# Mutating a minibinder against flavin prenyltransferase UbiX

Target, UbiX: MTSELSYTGKPVVVGITGASGSVLGFRLIKELLRISQPVELVMTEKSLQVILEETGLKIGGGSGEDKIDKVIQYLQAPSESRHLLKVYGNHRLDAPPSSGTHLTRGMAIIPCSMGTLGRVATGITDNLVARAADVTMKEHRKLIIVPRESPLNQIHLKNLLTLSQCGVCVIPPVLSFYLMDFNSLEGQINYTVGKVLDQLGFEHDLYTRWGAQNDSAAAHKRPADAGPVISHTY

Starting minibinder: SNDEAIELLKAIKDTFQQDQEQIDQILEILEQDNLSDEEKQQAIEMLEQIVMESDDVQYALFLIVTIQMLRNS

Predicted complex (target, then binder):
Amino acid sequence: MTSELSYTGKPVVVGITGASGSVLGFRLIKELLRISQPVELVMTEKSLQVILEETGLKIGGGSGEDKIDKVIQYLQAPSESRHLLKVYGNHRLDAPPSSGTHLTRGMAIIPCSMGTLGRVATGITDNLVARAADVTMKEHRKLIIVPRESPLNQIHLKNLLTLSQCGVCVIPPVLSFYLMDFNSLEGQINYTVGKVLDQLGFEHDLYTRWGAQNDSAAAHKRPADAGPVISHTY
Amino acid sequence: SNDEAIELLKAIKDTFQQDQEQIDQILEILEQDNLSDEEKQQAIEMLEQIVMESDDVQYALFLIVTIQMLRNS
């Protein structure tokens, strides 16, 4: 049978970096594979340690094909979705996401470490995640950054503002803890991944959209005064 | 959307209890029936000034999210 994809589309580049919250990146990949969207995954060396600590998943070592298998098994994704996933090391400046002529749907860095943020905000392209982000920006494709750091400092904030002013979409997962429907770990996942999918232009059912006027949404609409309550900064 | 940005800004105002008068002025601009592009840009610039002057990084970060919601609406 042909390897021609019936679910074809330009791939989404997903960068998983060495910030806490690896589950956010993997949940995004699972949702993309579920809708037959090709994914090009880049994991930084530091992310492999964080992934191991947070999930028990040991990805390091082995071939690129072995890494694909490990991710597919961890996601409990159908075996038929395996061909949609490519995995590249962060050192692979020769990989397709490094080239503007390689067409993509856009890129999400999820979670984004403050070191990766700094590289992207200053145009340093010395690794694949940073180079792919730079290519995504210069080719006028959607770049989404999901920053994870606590506490943030003023340099981190300046870098985030700089990228936001360049049209990069910043989605801080900590915001979900201040929203009534998203003030749990699962809520943080659903909010963050759902917003990334929105920015990439994909339909999803990870949450009921606020302000929806159909009968089912209206029956469960929360009052505006039941919005986020913040009891501390993080 | 503008509606999402307004709701977030109200939540930020209630939660952080900072810049109450400035945020009220911004909300008055944003809640007008016939909000012009120039008026929306004015509200964005007012929010950006708060971000640049704030020493509360979490608060400023949520204002950045508000700004990008306004730009994308």

All structures and binding effects described here are computed predictions, not laboratory measurements.

## V65L, Q68K and N72H

Together, V65L, Q68K and N72H are predicted to diminish binding sharply. In the starting binder, Val65 rests on target Pro172, Gln68 hydrogen-bonds to the backbone of target Val170, and Asn72 grazes target Gln199. The variant cannot be placed reliably, perhaps partly because lysine cannot both donate and accept hydrogen bonds as glutamine does. The start remains the working design.

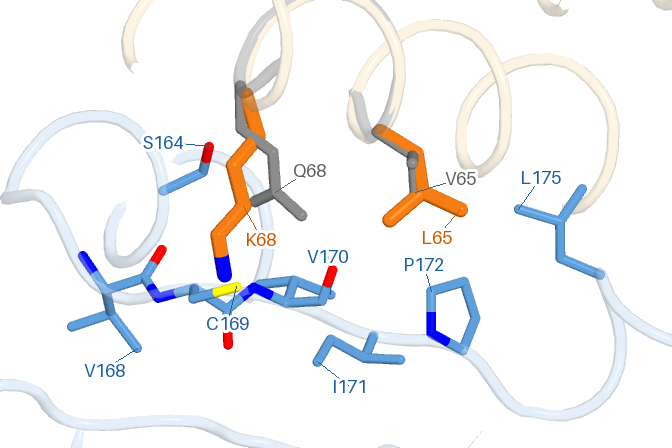
Q68K and V65L overlaid on the earlier pose near target Val170 and Pro172, with old side chains gray, new ones orange and target residues blue. Dashes in these pictures mark polar contacts in a single prediction; the description keeps to bonds found in a majority of the models.

## E4K and E48Q

The calculation strongly disfavors E4K with E48Q, so both are dropped. Binder Glu4 normally forms a salt bridge with target Lys195, and Glu48 hydrogen-bonds to target Gln165. No dependable pose emerges, but repulsion between the two lysines is a plausible cause.

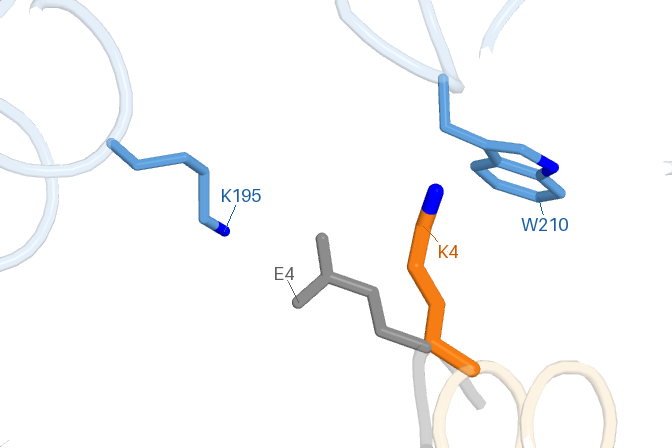
E4K beside target Lys195 and Trp210.

## F16H and R71G

F16H with R71G makes a poorer predicted binder and is set aside. Binder His16 and Gln68 gain hydrogen bonds to target Tyr178 and Ser164, respectively, but Arg71's hold on the target's Ser164 backbone and Gln165 disappears. Glycine may also loosen the binder's fourth helix.

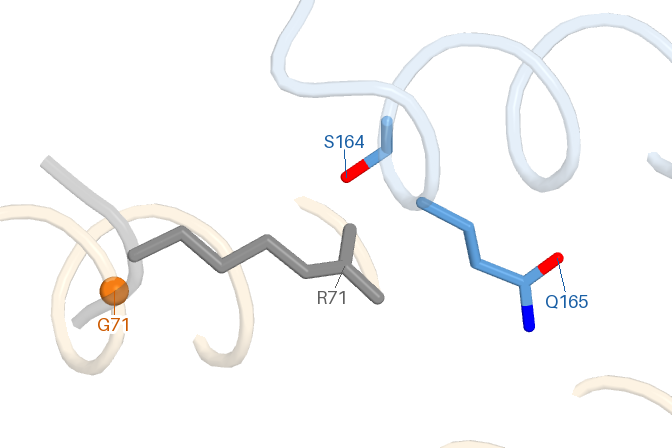
R71G beside target Ser164 and Gln165.

## E7R and F62L

The predicted effect of E7R with F62L is positive. In the binder's first helix, Glu7 has no stable partner, whereas Arg7 hydrogen-bonds to the target's Leu179 backbone and lies against Leu179 and Trp210. Binder Leu62 keeps only target Tyr178, giving up Val174 and Leu175. Arginine's reach may explain the gain, though neither mutation is tested alone. Both join the working design.

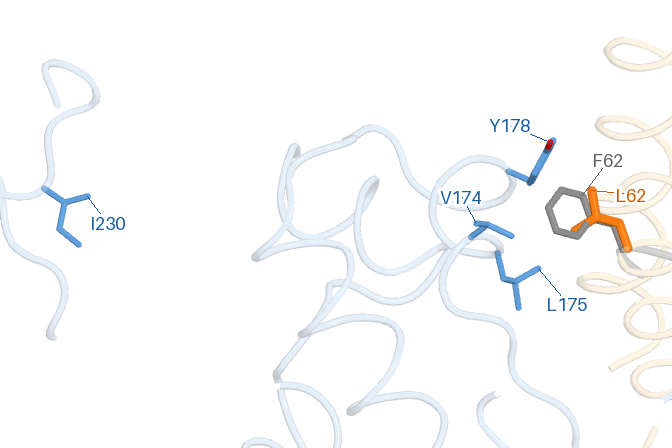
F62L near target Val174, Leu175 and Tyr178.

## A11F, E48Q and L61K

A11F, E48Q and L61K yield a much poorer predicted binder, and none is kept. Binder Ala11 only brushes target Tyr178, but Leu61 nestles against target Leu152 and Pro172. Burying a charge there is probably costly, although the variant has no trustworthy pose to inspect.

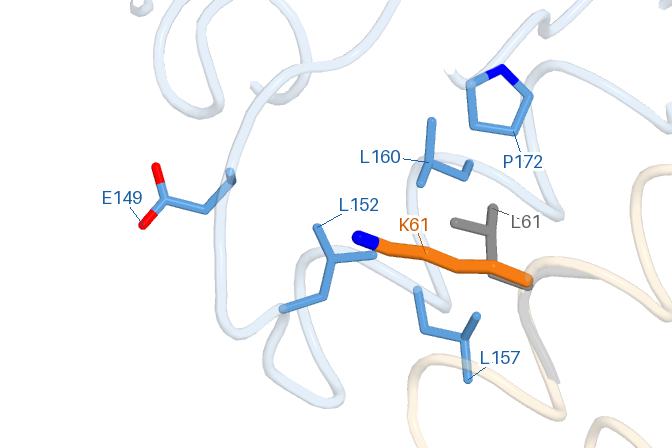
L61K overlaid on the earlier pose near target Leu152 and Pro172.

## E4Q, R7V, L8H and D55L

E4Q, R7V, L8H and D55L are heavily disfavored by the calculation and discarded. The binder loses Glu4's charge, Arg7's reach and the greasy Leu8, which meets target Leu175, Tyr178 and Leu179. Its loop residue Asp55 has little contact to lose. With no convincing pose, a weakened first-helix grip is only an inference.

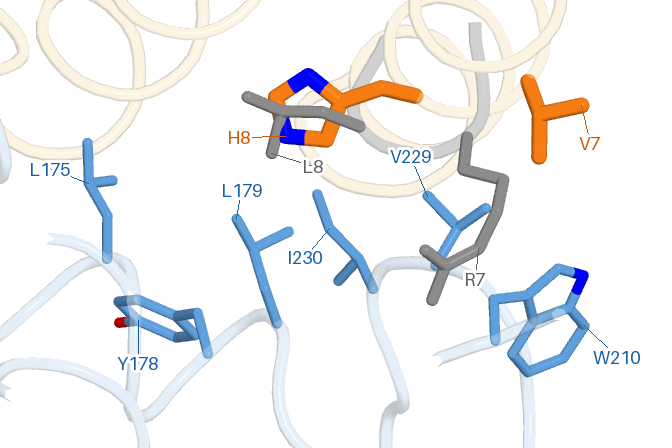
L8H and R7V near target Leu175, Tyr178, Leu179 and Trp210.

## M46I, V57H, Q58E and A60G

M46I, V57H, Q58E and A60G are predicted to boost binding, and all enter the working design. Where binder Val57 offers only packing, His57 adds hydrogen bonds to the target's Gln154 and Leu152 backbone. Binder Glu58 turns a glancing contact with target Tyr178 into another hydrogen bond.

Binder Gly60 largely releases target Leu157, which binder Val51 now meets, while position 46 stays off the interface. The new polar contacts plausibly contribute, but the credit cannot be divided.

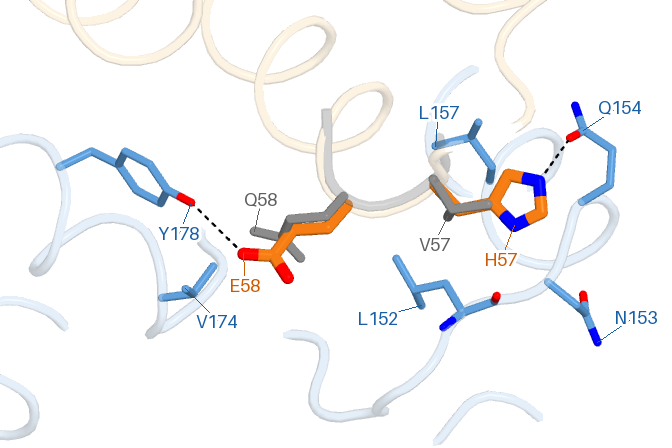
V57H and Q58E near target Leu152, Gln154 and Tyr178.

## E45D, I50L, M52L and S54A

The predicted effect of E45D, I50L, M52L and S54A is neutral, so the working design stands. Binder positions 45 and 50 have no lasting contacts, and position 54 stays marginal. Binder Leu52 settles against target Leu161 without evident net benefit.

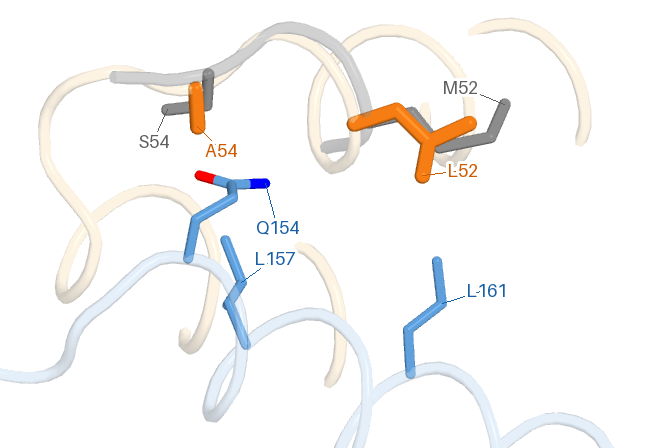
M52L and S54A near target Gln154, Leu157 and Leu161.

## E4V, H57S, L61W and Q68W

Combining E4V, H57S, L61W and Q68W has a strongly negative predicted effect, and none carries forward. The binder gives up the side chains behind its salt bridge and several hydrogen bonds. The bulky tryptophans may also crowd the target around Val170 and Pro172, though the variant's placement is uncertain.

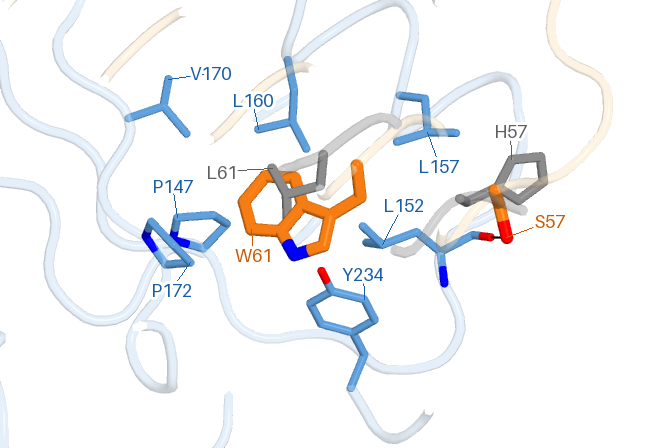
L61W and H57S near target Leu152, Leu157 and Pro172.

## E48S and V51N

E48S with V51N is predicted to diminish binding greatly and is rejected. The binder's third helix loses both its hydrogen bond to target Gln165 and its packing against target Leu157. Polar asparagine is probably a poor substitute for valine beside a leucine.

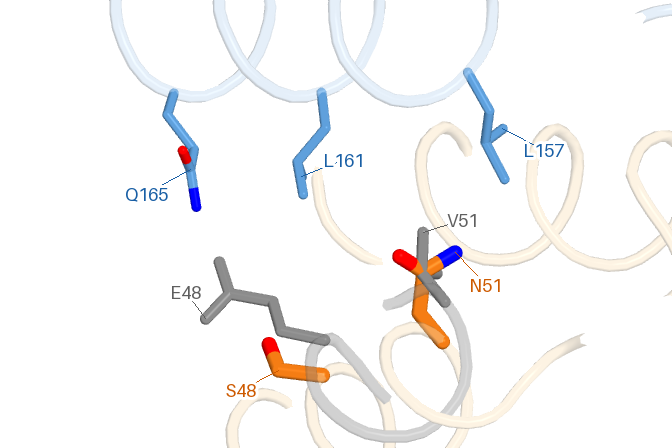
V51N and E48S near target Leu157, Leu161 and Gln165.

## F16Y and E48P

F16Y and E48P leave predicted binding essentially unchanged and are not adopted. Binder Tyr16 adds a hydrogen bond to target Tyr178, while Pro48 forfeits the one to target Gln165. That bond therefore seems dispensable here, possibly offset by Tyr16 and by new contacts from binder Met52.

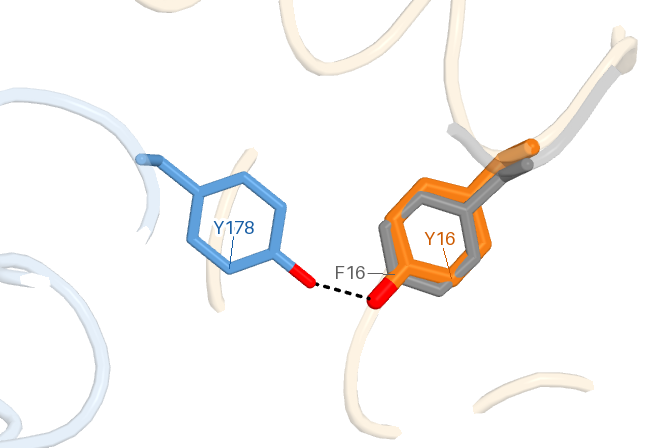
F16Y beside target Tyr178.

## R7K, L61Q and L62Y

The variant with R7K, L61Q and L62Y is a far poorer predicted binder and goes no further. Binder Lys7 lacks arginine's bond to target Leu179, and Gln61 puts a polar amide among target Leu152, Leu160 and Pro172. Binder Tyr62 gains a bond to the target's Val174 backbone, but binder Leu8 loses two packing partners, suggesting a shifted first helix.

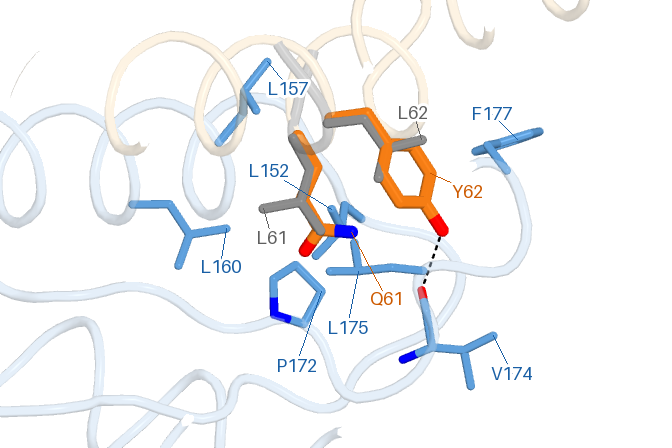
L61Q and L62Y near target Leu152, Pro172, Val174 and Phe177.

## R7E and E48D

The calculation disfavors R7E with E48D, and the working design stays. Binder Glu7 still touches target Leu179 but loses the backbone bond and target Trp210. The shorter binder Asp48 scarcely reaches target Gln165. This fits a useful role for Arg7 without isolating it.

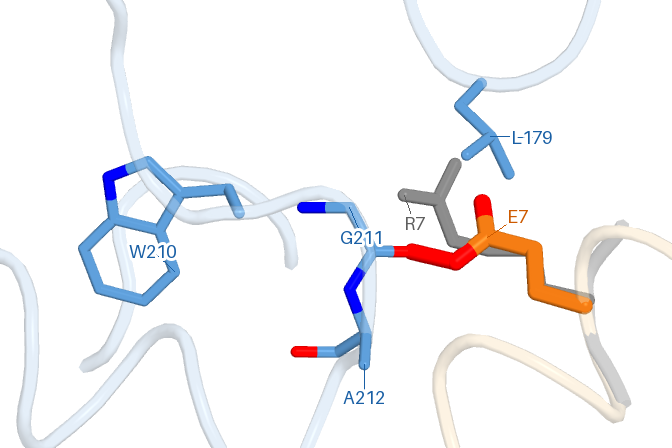
R7E near target Leu179 and Trp210.

## T15H, D19N and Y59M

T15H, D19N and Y59M produce a better predicted binder, which becomes the working design. Their own contacts do not explain why: binder His15 loses threonine's packing against target Tyr178, Met59 merely skims that ring, and position 19 remains unengaged. A subtle resettling may help, since binder Glu4, Ile12 and Met52 gain contacts with target Leu179, Tyr178 and Gln154, respectively. However, binder Ala11, Phe16 and Glu58 let go of Tyr178.

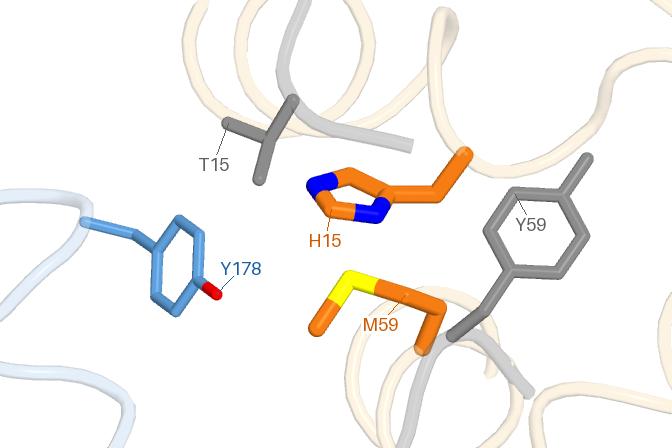
T15H and Y59M near target Tyr178, with the old binder overlaid on the new pose.

## E48K, L61H and Q68V

For E48K, L61H and Q68V, the predicted effect is severely negative, and all are dropped. No credible pose results. Binder His61 is probably too polar for leucine's site, Val68 has no side-chain amide to bond with target Val170, and Lys48 reverses the charge facing target Gln165.

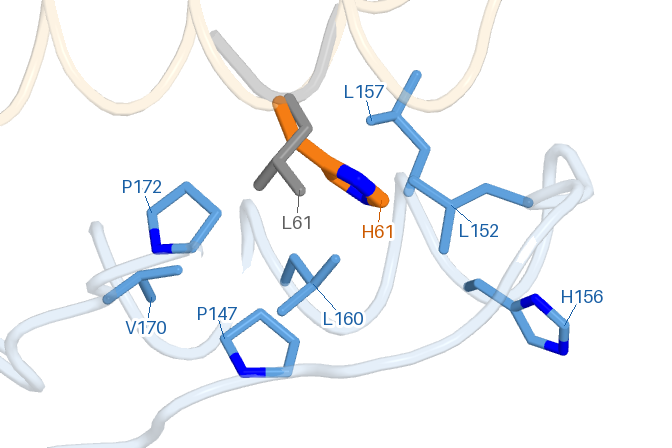
L61H overlaid on the earlier pose near target Leu152, Leu160 and Pro172.

## The final design

The best design carries E7R, T15H, D19N, M46I, V57H, Q58E, Y59M, A60G and F62L. It is a far better predicted binder than the start, with a confidently modelled interface.

Final sequence: SNDEAIRLLKAIKDHFQQNQEQIDQILEILEQDNLSDEEKQQAIEILEQIVMESDDHEMGLLLIVTIQMLRNS

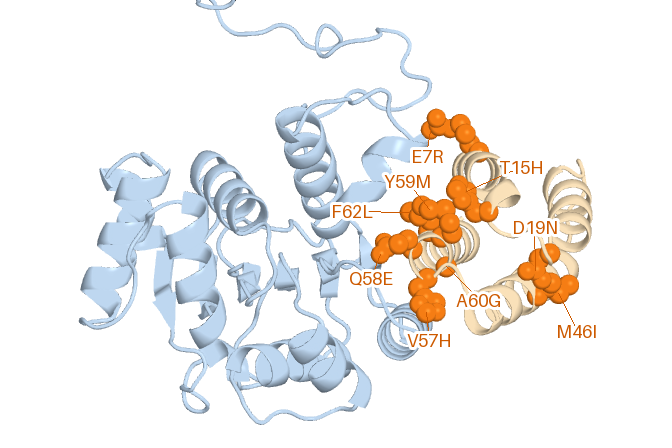
The final complex, with the target pale blue, the binder pale orange and mutated side chains as orange spheres.

## What UbiX wants from a binder

The predictions favor a hydrophobic center, with binder Val51, Leu61, Ile64 and Val65 covering target Leu152, Leu157, Leu160, Leu161 and Pro172. Alongside, binder Leu8, Ile12 and Leu62 cover the target's Leu175, Tyr178 and Leu179 patch.

Around this center, they favor polar side chains that reach the target's backbone: binder Arg7 to Leu179, His57 and Glu58 to Leu152, Gln68 to Val170, and Arg71 to Ser164.

They disfavor variants that put polar residues at binder positions 8, 51 or 61, place tryptophan at 61, or replace Glu4, Arg7, Gln68 or Arg71. Because every variant combines mutations, these preferences for single positions remain inferences.